# An antibody Fv against a Haloarchaeobius lipoprotein

An arginine on a short helix marks this site on a lipoprotein from Haloarchaeobius, and both chains of the starting Fv touch it. All structures and outcomes here are computed rather than measured, with each mutation's effect inferred from how a structure prediction rates the interface.

Target sequence: MERRQVLSAACGTLPLAGCLLGSDFAVEGAETTVTEHRCIDGAETEGSVRFDGRDAVVVTGDLLLHTRCDAVNVNVFTSNAERERGKAVVEVMPVRPRGTTTSCEHCDDQPVCTYETRVTFSDRVTGVDLLHGLPDGESTDVAVEHRE

Starting Fv: VH: DVQLQESGPSLVKPSQTLSLTCSVTGDSITSDYWSWIRKFPGNRLEYMGYVSDEGSTYYNPSLKSRISITRDTSKNQYYLDLNSVTTEDTATYYCANGDYDYWGQGTLVTVSA VL: DIVLTQSPATLSVTPGNSVSLSCRASQSVDKFLHWYQQKSHESPRLLIKFASTRLSGIPSRFSGSGSGTDFTLSINSVETEDFGMYFCQQDNDSPTTFGGGTKLEIK

A model of the two together, with the target as the first chain:
């Protein structure tokens, strides 16, 4: 019967821009599939973003690896300001495996994988920056997309 | 290619309203956030505010009582109105997109009696 | 508002030498720190976003590092076209804010 906190009433008396309840926009999940490994001379990192309904994106790309045995790590982050706008950054990077593997095929050229990641959000996503980590430790912006 | 161009008066008298237009070509203004930024003499940059892809606005609290940003989607333009200007509002005014990778060339507005 | 303090205010360098420009935030901005170049009579040009991500078309002699409150823009082997103003910008919290700039000039 008694409401624990009249938070809605207190928030209702504050300007919307100053409401400390903040944005409801949050990452709810990310699922990554690596679909192909290749060894390519002169490979370049590439990526694209597709909006999938109101609250999801699908990012795909070719990621340069240190070795054929690298895993793919995906970080999704947003700032306080970007959460208010429904914008996120998706960073995809190669991660060296934790152990020794005897099944890692040798690559004389540039090892590359093709990946697909579906990211879901708690609210409408309006824009995504897609970044790729590089084997040398730097990163590059491979796509910037905004919803139409 | 996205291009932005500012237009409006170069001289405004104190207490009047400064009104500028940003014309956007190469993209629809409903597909991004669109900002106003100004650069004072002495190279200080100040973010002024934006109009969103859905038409909502954000204003820097330092300007909140004086600033209005609006848009006309049929003309693919967005606008800055800054009320009650003083000589301290003399600056070069820029329009830019939400990711700041496209900027107009800037327009100098002098506030002088 | 988050204050960004850039140092030094002016940096004189002979072409071919390397430099580092500092930007310090009054509170954490995580990785949401961006670097711009502005040459005389030109609009700002975005060089680096998210502290260390170089935009396409920006020469590899430019690099950024840092997170939180302490950030650096490095220019290895400065070229004559690099002279001008450099600004940092945080976009972690609204309003977005800019540093006061570092002027890079020929020695």
């Amino acid at each position: 019967m008694e409401r624990r906190q009249v938070l809605s009433a207190a928030c209702g008396t504050l300007p919307l821009a100053g409401c400390l309840l903040g944005s409801d926009f949050a990452v709810e999940g990310a699922e990554t599939t690596v679909t192909e490994h290749r060894c390519i001379d002169g490979a370049e990192t590439e990526g694209s973003v597709r909006f999938d309904g109101r609250d999801a994106v699908v990012v795909t790309g070719d990621l340069l690896l240190h070795t054929r045995c690298d895993a793919v790590n995906v970080n999704v982050f947003t700032s306080n300001a970007e959460r208010e706008r429904g914008k996120a950054v998706v960073e995809v990077m190669p991660v060296r495996p934790r152990g020794t593997t005897t099944s890692c095929e040798h690559c004389d050229d540039q090892p590359v994988c093709t990946y697909e990641t579906r990211v879901t959000f708690s609210d409408r996503v309006t824009g995504v920056d897609l970044l790729h980590g590089l084997p040398d430790g730097e990163s590059t912006d491979v796509a910037v997309e905004h919803r139409e | 290619d996205v291009q932005l161009q500012e237009s409006g008066p170069s001289l405004v008298k104190p207490s009047q309203t400064l009104s500028l237009t940003c014309s956007v070509t190469g993209d629809s203004i409903t597909s991004d956030y669109w900002s106003w930024i100004r650069k004072f003499p002495g190279n200080r940059l100040e973010y002024m505010g934006y109009v969103s892809d859905e038409g909502s606005t954000y204003y820097n609290p330092s300007l909140k009582s004086r600033i209005s940003i609006t848009r006309d989607t049929s003309k693919n333009q967005y606008y800055l109105d800054l009320n009650s200007v003083t000589t301290e509002d003399t600056a070069t005014y820029y329009c830019a997109n939400g990711d700041y990778d496209y900027w107009g060339q800037g327009t100098l507005v002098t506030v002088s009696a | 508002d988050i204050v960004l303090t850039q140092s030094p205010a002016t940096l004189s360098v002979t072409p071919g030498n390397s430099v580092s420009l500092s930007c310090r935030a009054s509170q954490s901005v995580d990785k949401f720190l961006h670097w711009y170049q502005q040459k005389s009579h030109e609009s700002p040009r975005l060089l680096i976003k998210f502290a260390s991500t170089r935009l396409s078309g920006i020469p590899s002699r430019f690099s950024g590092s840092g997170s939180g409150t302490d950030f650096t823009l490095s220019i290895n082997s400065v070229e004559t076209e690099d002279f001008g103003m450099y600004f940092c910008q945080q976009d972690n919290d609204s309003p977005t804010t800019f540093g006061g700039g570092t002027k890079l000039e020929i020695k």

Binder residues are marked HC (heavy chain) or LC (light chain), and all others are the target's. Numbering is sequential along each chain. Each candidate is compared with its parent, the best design so far.

## The HC loop facing R124 and R85

The first candidate, HC D53S, replaces an aspartate that forms a salt bridge with target R124. The mutation is predicted to be tolerated, but brings no gain, so the parent stays. The serine hydrogen-bonds to target E148, which may offset the lost bridge, although HC E54 now sits near that same acid.

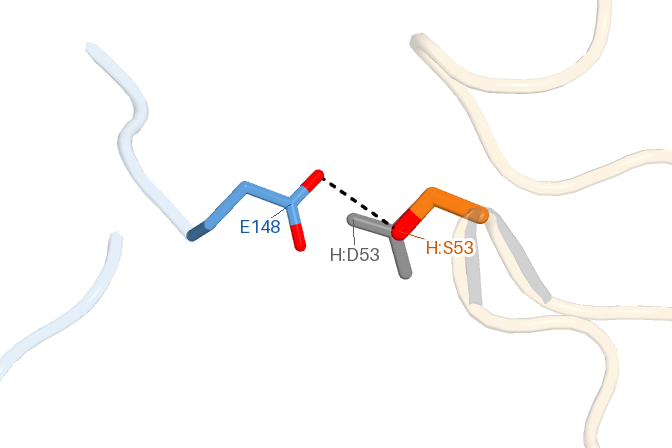
HC D53S beside target E148, with the parent laid onto the new pose, the old side chain gray, the new one orange and the target blue. Dashes in these pictures mark polar contacts in a single prediction; the text counts only contacts that most of the models share.

HC Y50G removes a tyrosine that lies against target R85. This is predicted to be damaging. No reliable pose emerges, perhaps because glycine offers the arginine no surface and makes the backbone more flexible.

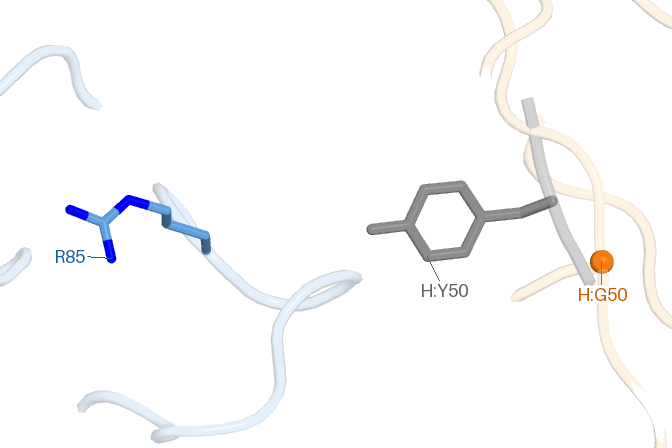
HC Y50G and target R85.

## The LC over the strands and the F77 patch

LC K49T alters a framework lysine that forms salt bridges with target D129 and D141. The prediction is severely damaging, and the Fv cannot be placed with confidence. A short, neutral threonine probably cannot replace a long cation between two aspartates.

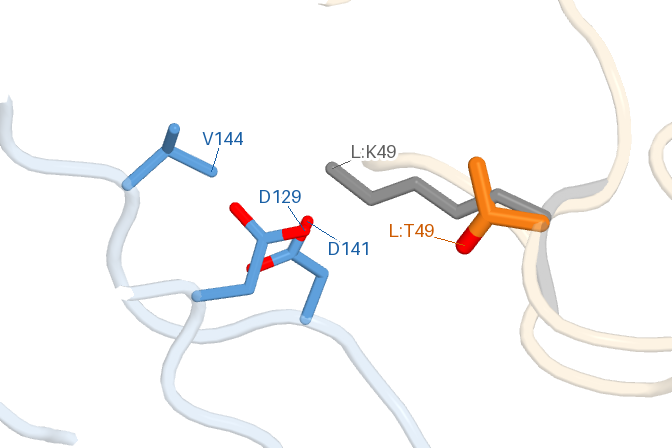
LC K49T laid onto the parent's pose, with target D129, D141 and V144.

LC F32 covers target F77, T78 and S79, and the next candidate carries LC F32N. It is predicted to be damaging, with no dependable pose. A small polar amide is presumably a poor substitute for the broad ring.

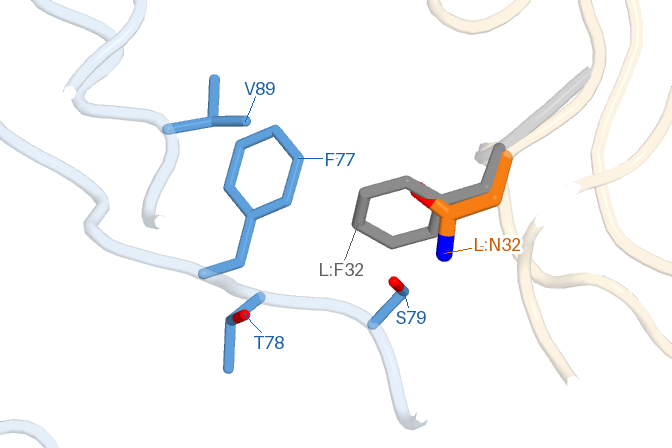
LC F32N laid onto the parent's pose, with target F77, T78, S79 and V89.

HC I29V, LC F50H and LC N92Q come together. HC I29 has no consistent target contact, LC F50 rests on target V89, D129 and L131, and LC N92 makes backbone hydrogen bonds with N80 and A81. The combination is predicted to be advantageous and becomes the parent.

HC V29 still has no regular partner, LC Q92 keeps the backbone bonds, and LC H50 touches V89. A smaller, more polar ring may suit the surroundings of acidic D129, but no single mutation can be credited.

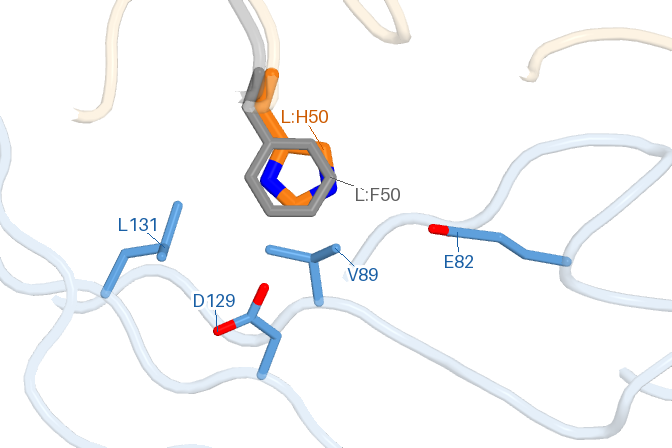
LC F50H among target E82, V89, D129 and L131.

LC F32V shortens a side chain that now touches target E82 as well as F77, T78 and S79. Its predicted effect is strongly damaging. The Fv adopts a different pose and the valine reaches only S79, suggesting that hydrophobicity without reach is insufficient.

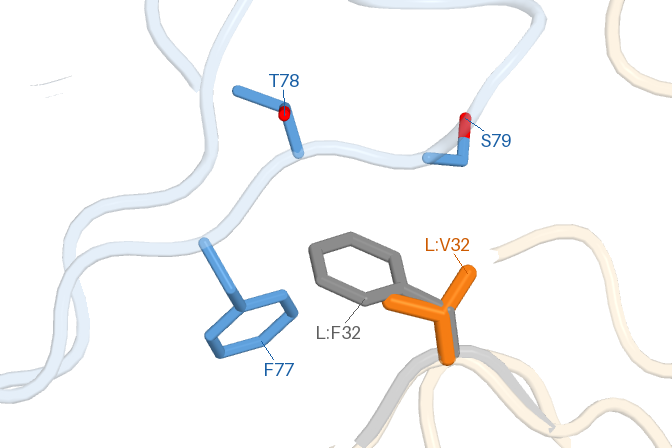
LC F32V with target F77, T78 and S79, the parent laid onto the new pose.

## Both chains around the helix

The next candidate combines HC Y50H, LC F32M and LC D91H. In the parent, HC Y50 meets target R85 and LC F32 covers the F77 patch. LC D91 pairs with R85, lies near acidic E82 and has a backbone hydrogen bond with S79. Together the mutations are predicted to be damaging.

In a shifted pose, LC M32 spans the patch and V89, while LC H91 keeps the S79 bond and adds one to E82. However, HC H50 has no stable contact, and the bonds from HC Y33 to R85 and HC D53 to R124 disappear. Losing the original arrangement around R85 may outweigh the gains, though the three effects cannot be separated.

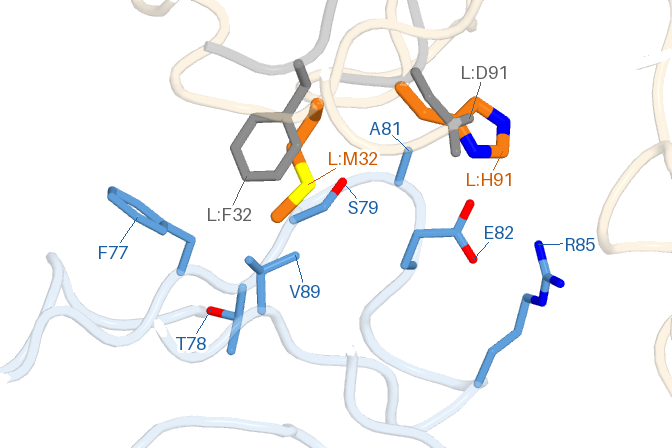
LC F32M and LC D91H, with target residues including F77, S79, E82 and R85.

HC Y33T replaces a ring that leans on target R85 and hydrogen-bonds to its backbone. The change is predicted to be tolerated and is not carried forward. Threonine makes no lasting contact, but the pose shifts, bringing HC Y50 to E82, HC Y100 to R83 and LC D30 to F77. These contacts may compensate.

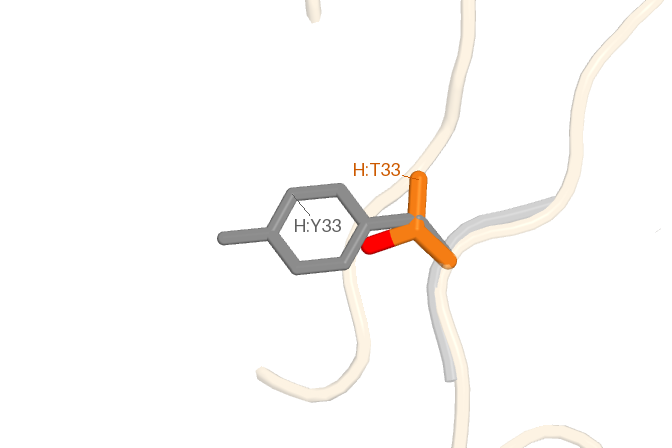
HC Y33T, with the parent laid onto the new pose and no target residue close enough to draw.

## The LC loops beside T140 and F77

LC T53A trims a threonine that touches target L131, T140 and D141. Predicted to be advantageous, it joins the parent. Alanine retains L131 and T140, LC H50 gains L131, and LC R54 forms backbone hydrogen bonds with S139 and T140, although LC S94 loses its bond to E84. The smaller side chain probably lets the loop settle closer to the target strand.

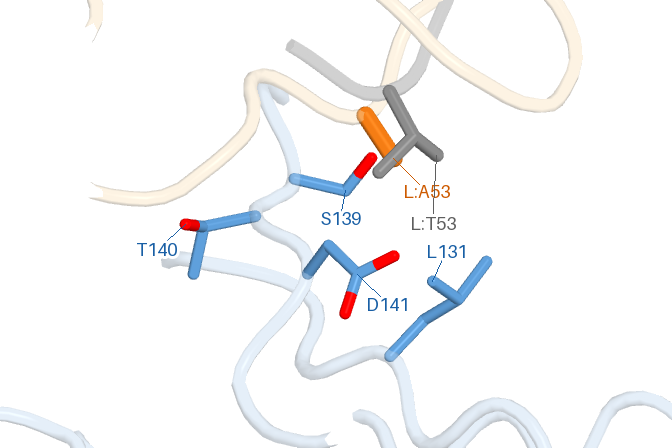
LC T53A against target L131, S139, T140 and D141.

LC F32L puts leucine in place of the ring over target F77, T78 and S79. This candidate is predicted to be damaging. The pose shifts and leucine keeps only S79. Alongside the asparagine and valine results, this suggests that the patch favors a large, flat side chain.

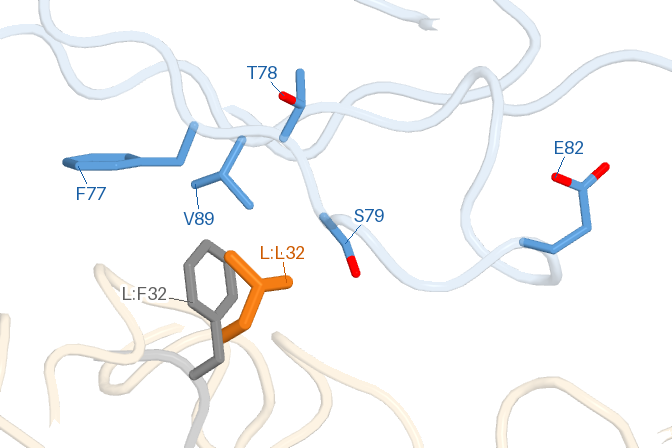
LC F32L with target F77, T78, S79, E82 and V89.

LC K31Q replaces a lysine that pairs with target E91 in the starting design but has no consistent partner in the parent. The mutation is predicted to be advantageous and is kept. Glutamine lies against F77. Elsewhere, LC S94 regains E84, and HC D27 and HC S31 hydrogen-bond to H146 in place of HC D99. A neutral amide may sit more comfortably beside the aromatic ring than an unpaired charge.

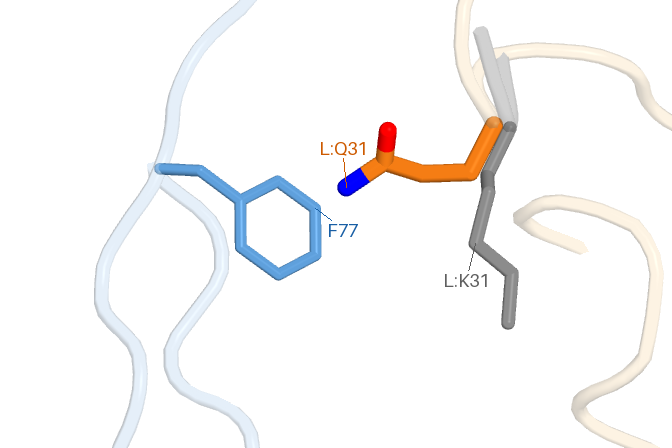
LC K31Q next to target F77.

## The HC loops around K87

HC Y50W, HC G98A and HC D99F are introduced together. HC Y50 contacts target R85, HC G98 grazes K87, and HC D99 forms a salt bridge with K87 while touching V144. The set is predicted to be damaging.

HC W50 stays on R85, HC A98 brushes it, and HC F99 spreads over K87, G127, V128, V144 and H146. That packing may not repay the lost salt bridge and the polar contacts lost at H146, R85 and R124, but the cost cannot be assigned to one mutation.

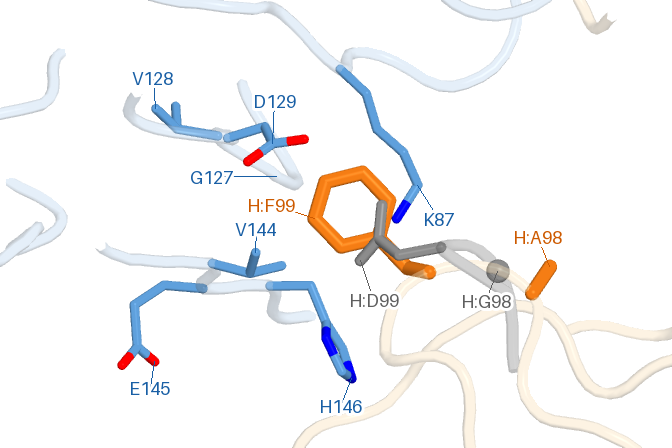
HC D99F and HC G98A, with target residues including K87, V144 and H146.

HC D99T changes only the aspartate that meets target K87 and V144. It is predicted to be severely damaging. The pose shifts, threonine merely skims R83, and HC D27 and HC S31 lose their bonds to H146. As with phenylalanine, the charge is gone, which suggests that pairing with K87 helps position the HC.

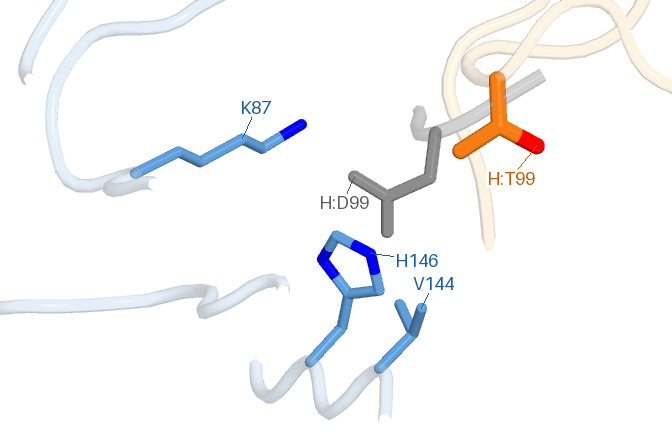
HC D99T with target K87, V144 and H146.

## The rim at E84, H146 and F77

LC S94H enlarges a serine that hydrogen-bonds to target E84. The predicted effect is damaging. Histidine keeps that bond and adds contact with A81, so the local contacts do not explain the result. Farther away, HC D32 loses its salt bridge to K87 and the bonds to H146 rearrange, which may contribute.

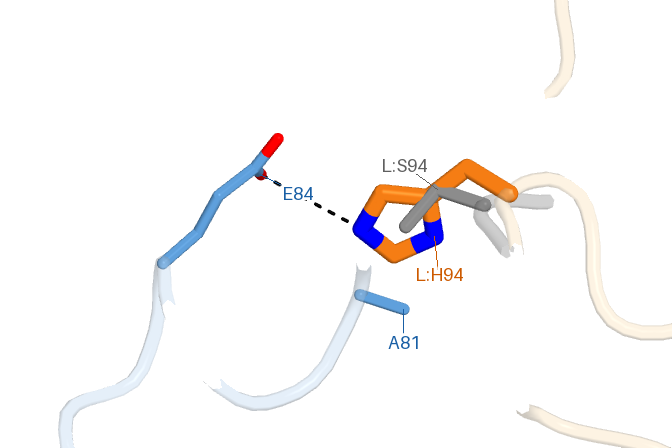
LC S94H beside target A81 and E84.

Another candidate joins HC D32A, LC Q31R and LC F32K. HC D32 pairs with target K87 and touches H146, LC Q31 meets F77, and LC F32 covers F77 through S79. The trio is predicted to be highly damaging and yields no trustworthy pose. Removing an acid from K87 and placing two cations by F77 could both contribute.

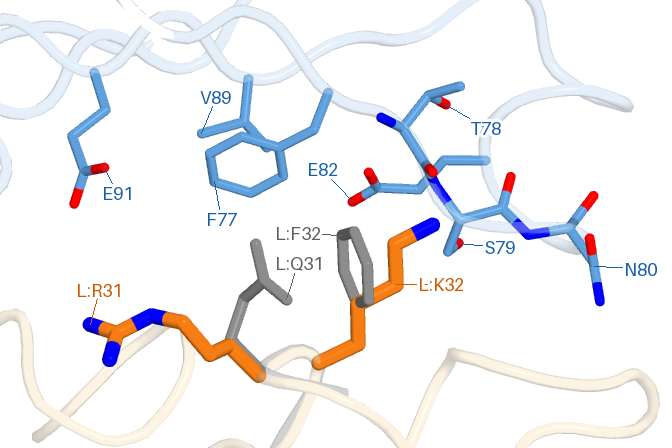
LC F32K and LC Q31R laid onto the parent's pose, with target residues including F77, S79 and E91.

## The interface as a whole

The best design carries HC I29V, LC K31Q, LC F50H, LC T53A and LC N92Q. Together they are predicted to be strongly advantageous over the start.

Its sequence: VH: DVQLQESGPSLVKPSQTLSLTCSVTGDSVTSDYWSWIRKFPGNRLEYMGYVSDEGSTYYNPSLKSRISITRDTSKNQYYLDLNSVTTEDTATYYCANGDYDYWGQGTLVTVSA VL: DIVLTQSPATLSVTPGNSVSLSCRASQSVDQFLHWYQQKSHESPRLLIKHASARLSGIPSRFSGSGSGTDFTLSINSVETEDFGMYFCQQDQDSPTTFGGGTKLEIK

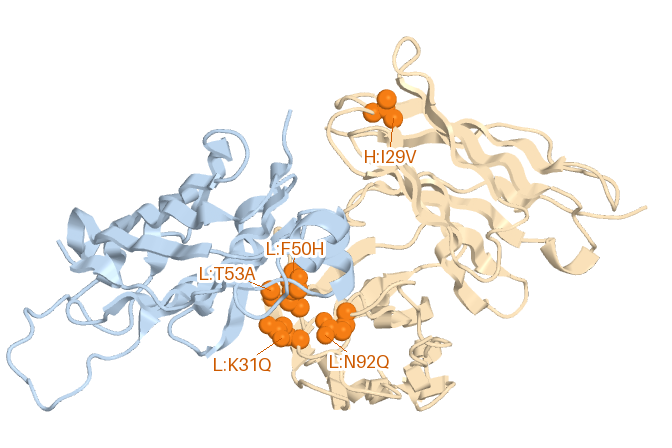
The whole final complex, with the target pale blue, the binder pale orange and side chains that differ from the start as orange spheres.

The predictions favor three anchors most clearly: a lysine at LC 49 for target D129 and D141, an aspartate at HC 99 for K87, and a phenylalanine at LC 32 across F77, T78 and S79. They also favor keeping the HC Y50 ring against R85.

Around these, the preferred residues are a small alanine at LC 53 beside the target strand, a neutral glutamine at LC 31, and serine over histidine at LC 94. HC V29, LC H50 and LC Q92 are supported only as a group. HC 33 and HC 53 each accept the smaller polar residue tried.

The predictions argue against neutralizing either charged anchor, shrinking the rings at LC 32 and HC 50, or assuming that extra contacts at one position improve the whole interface.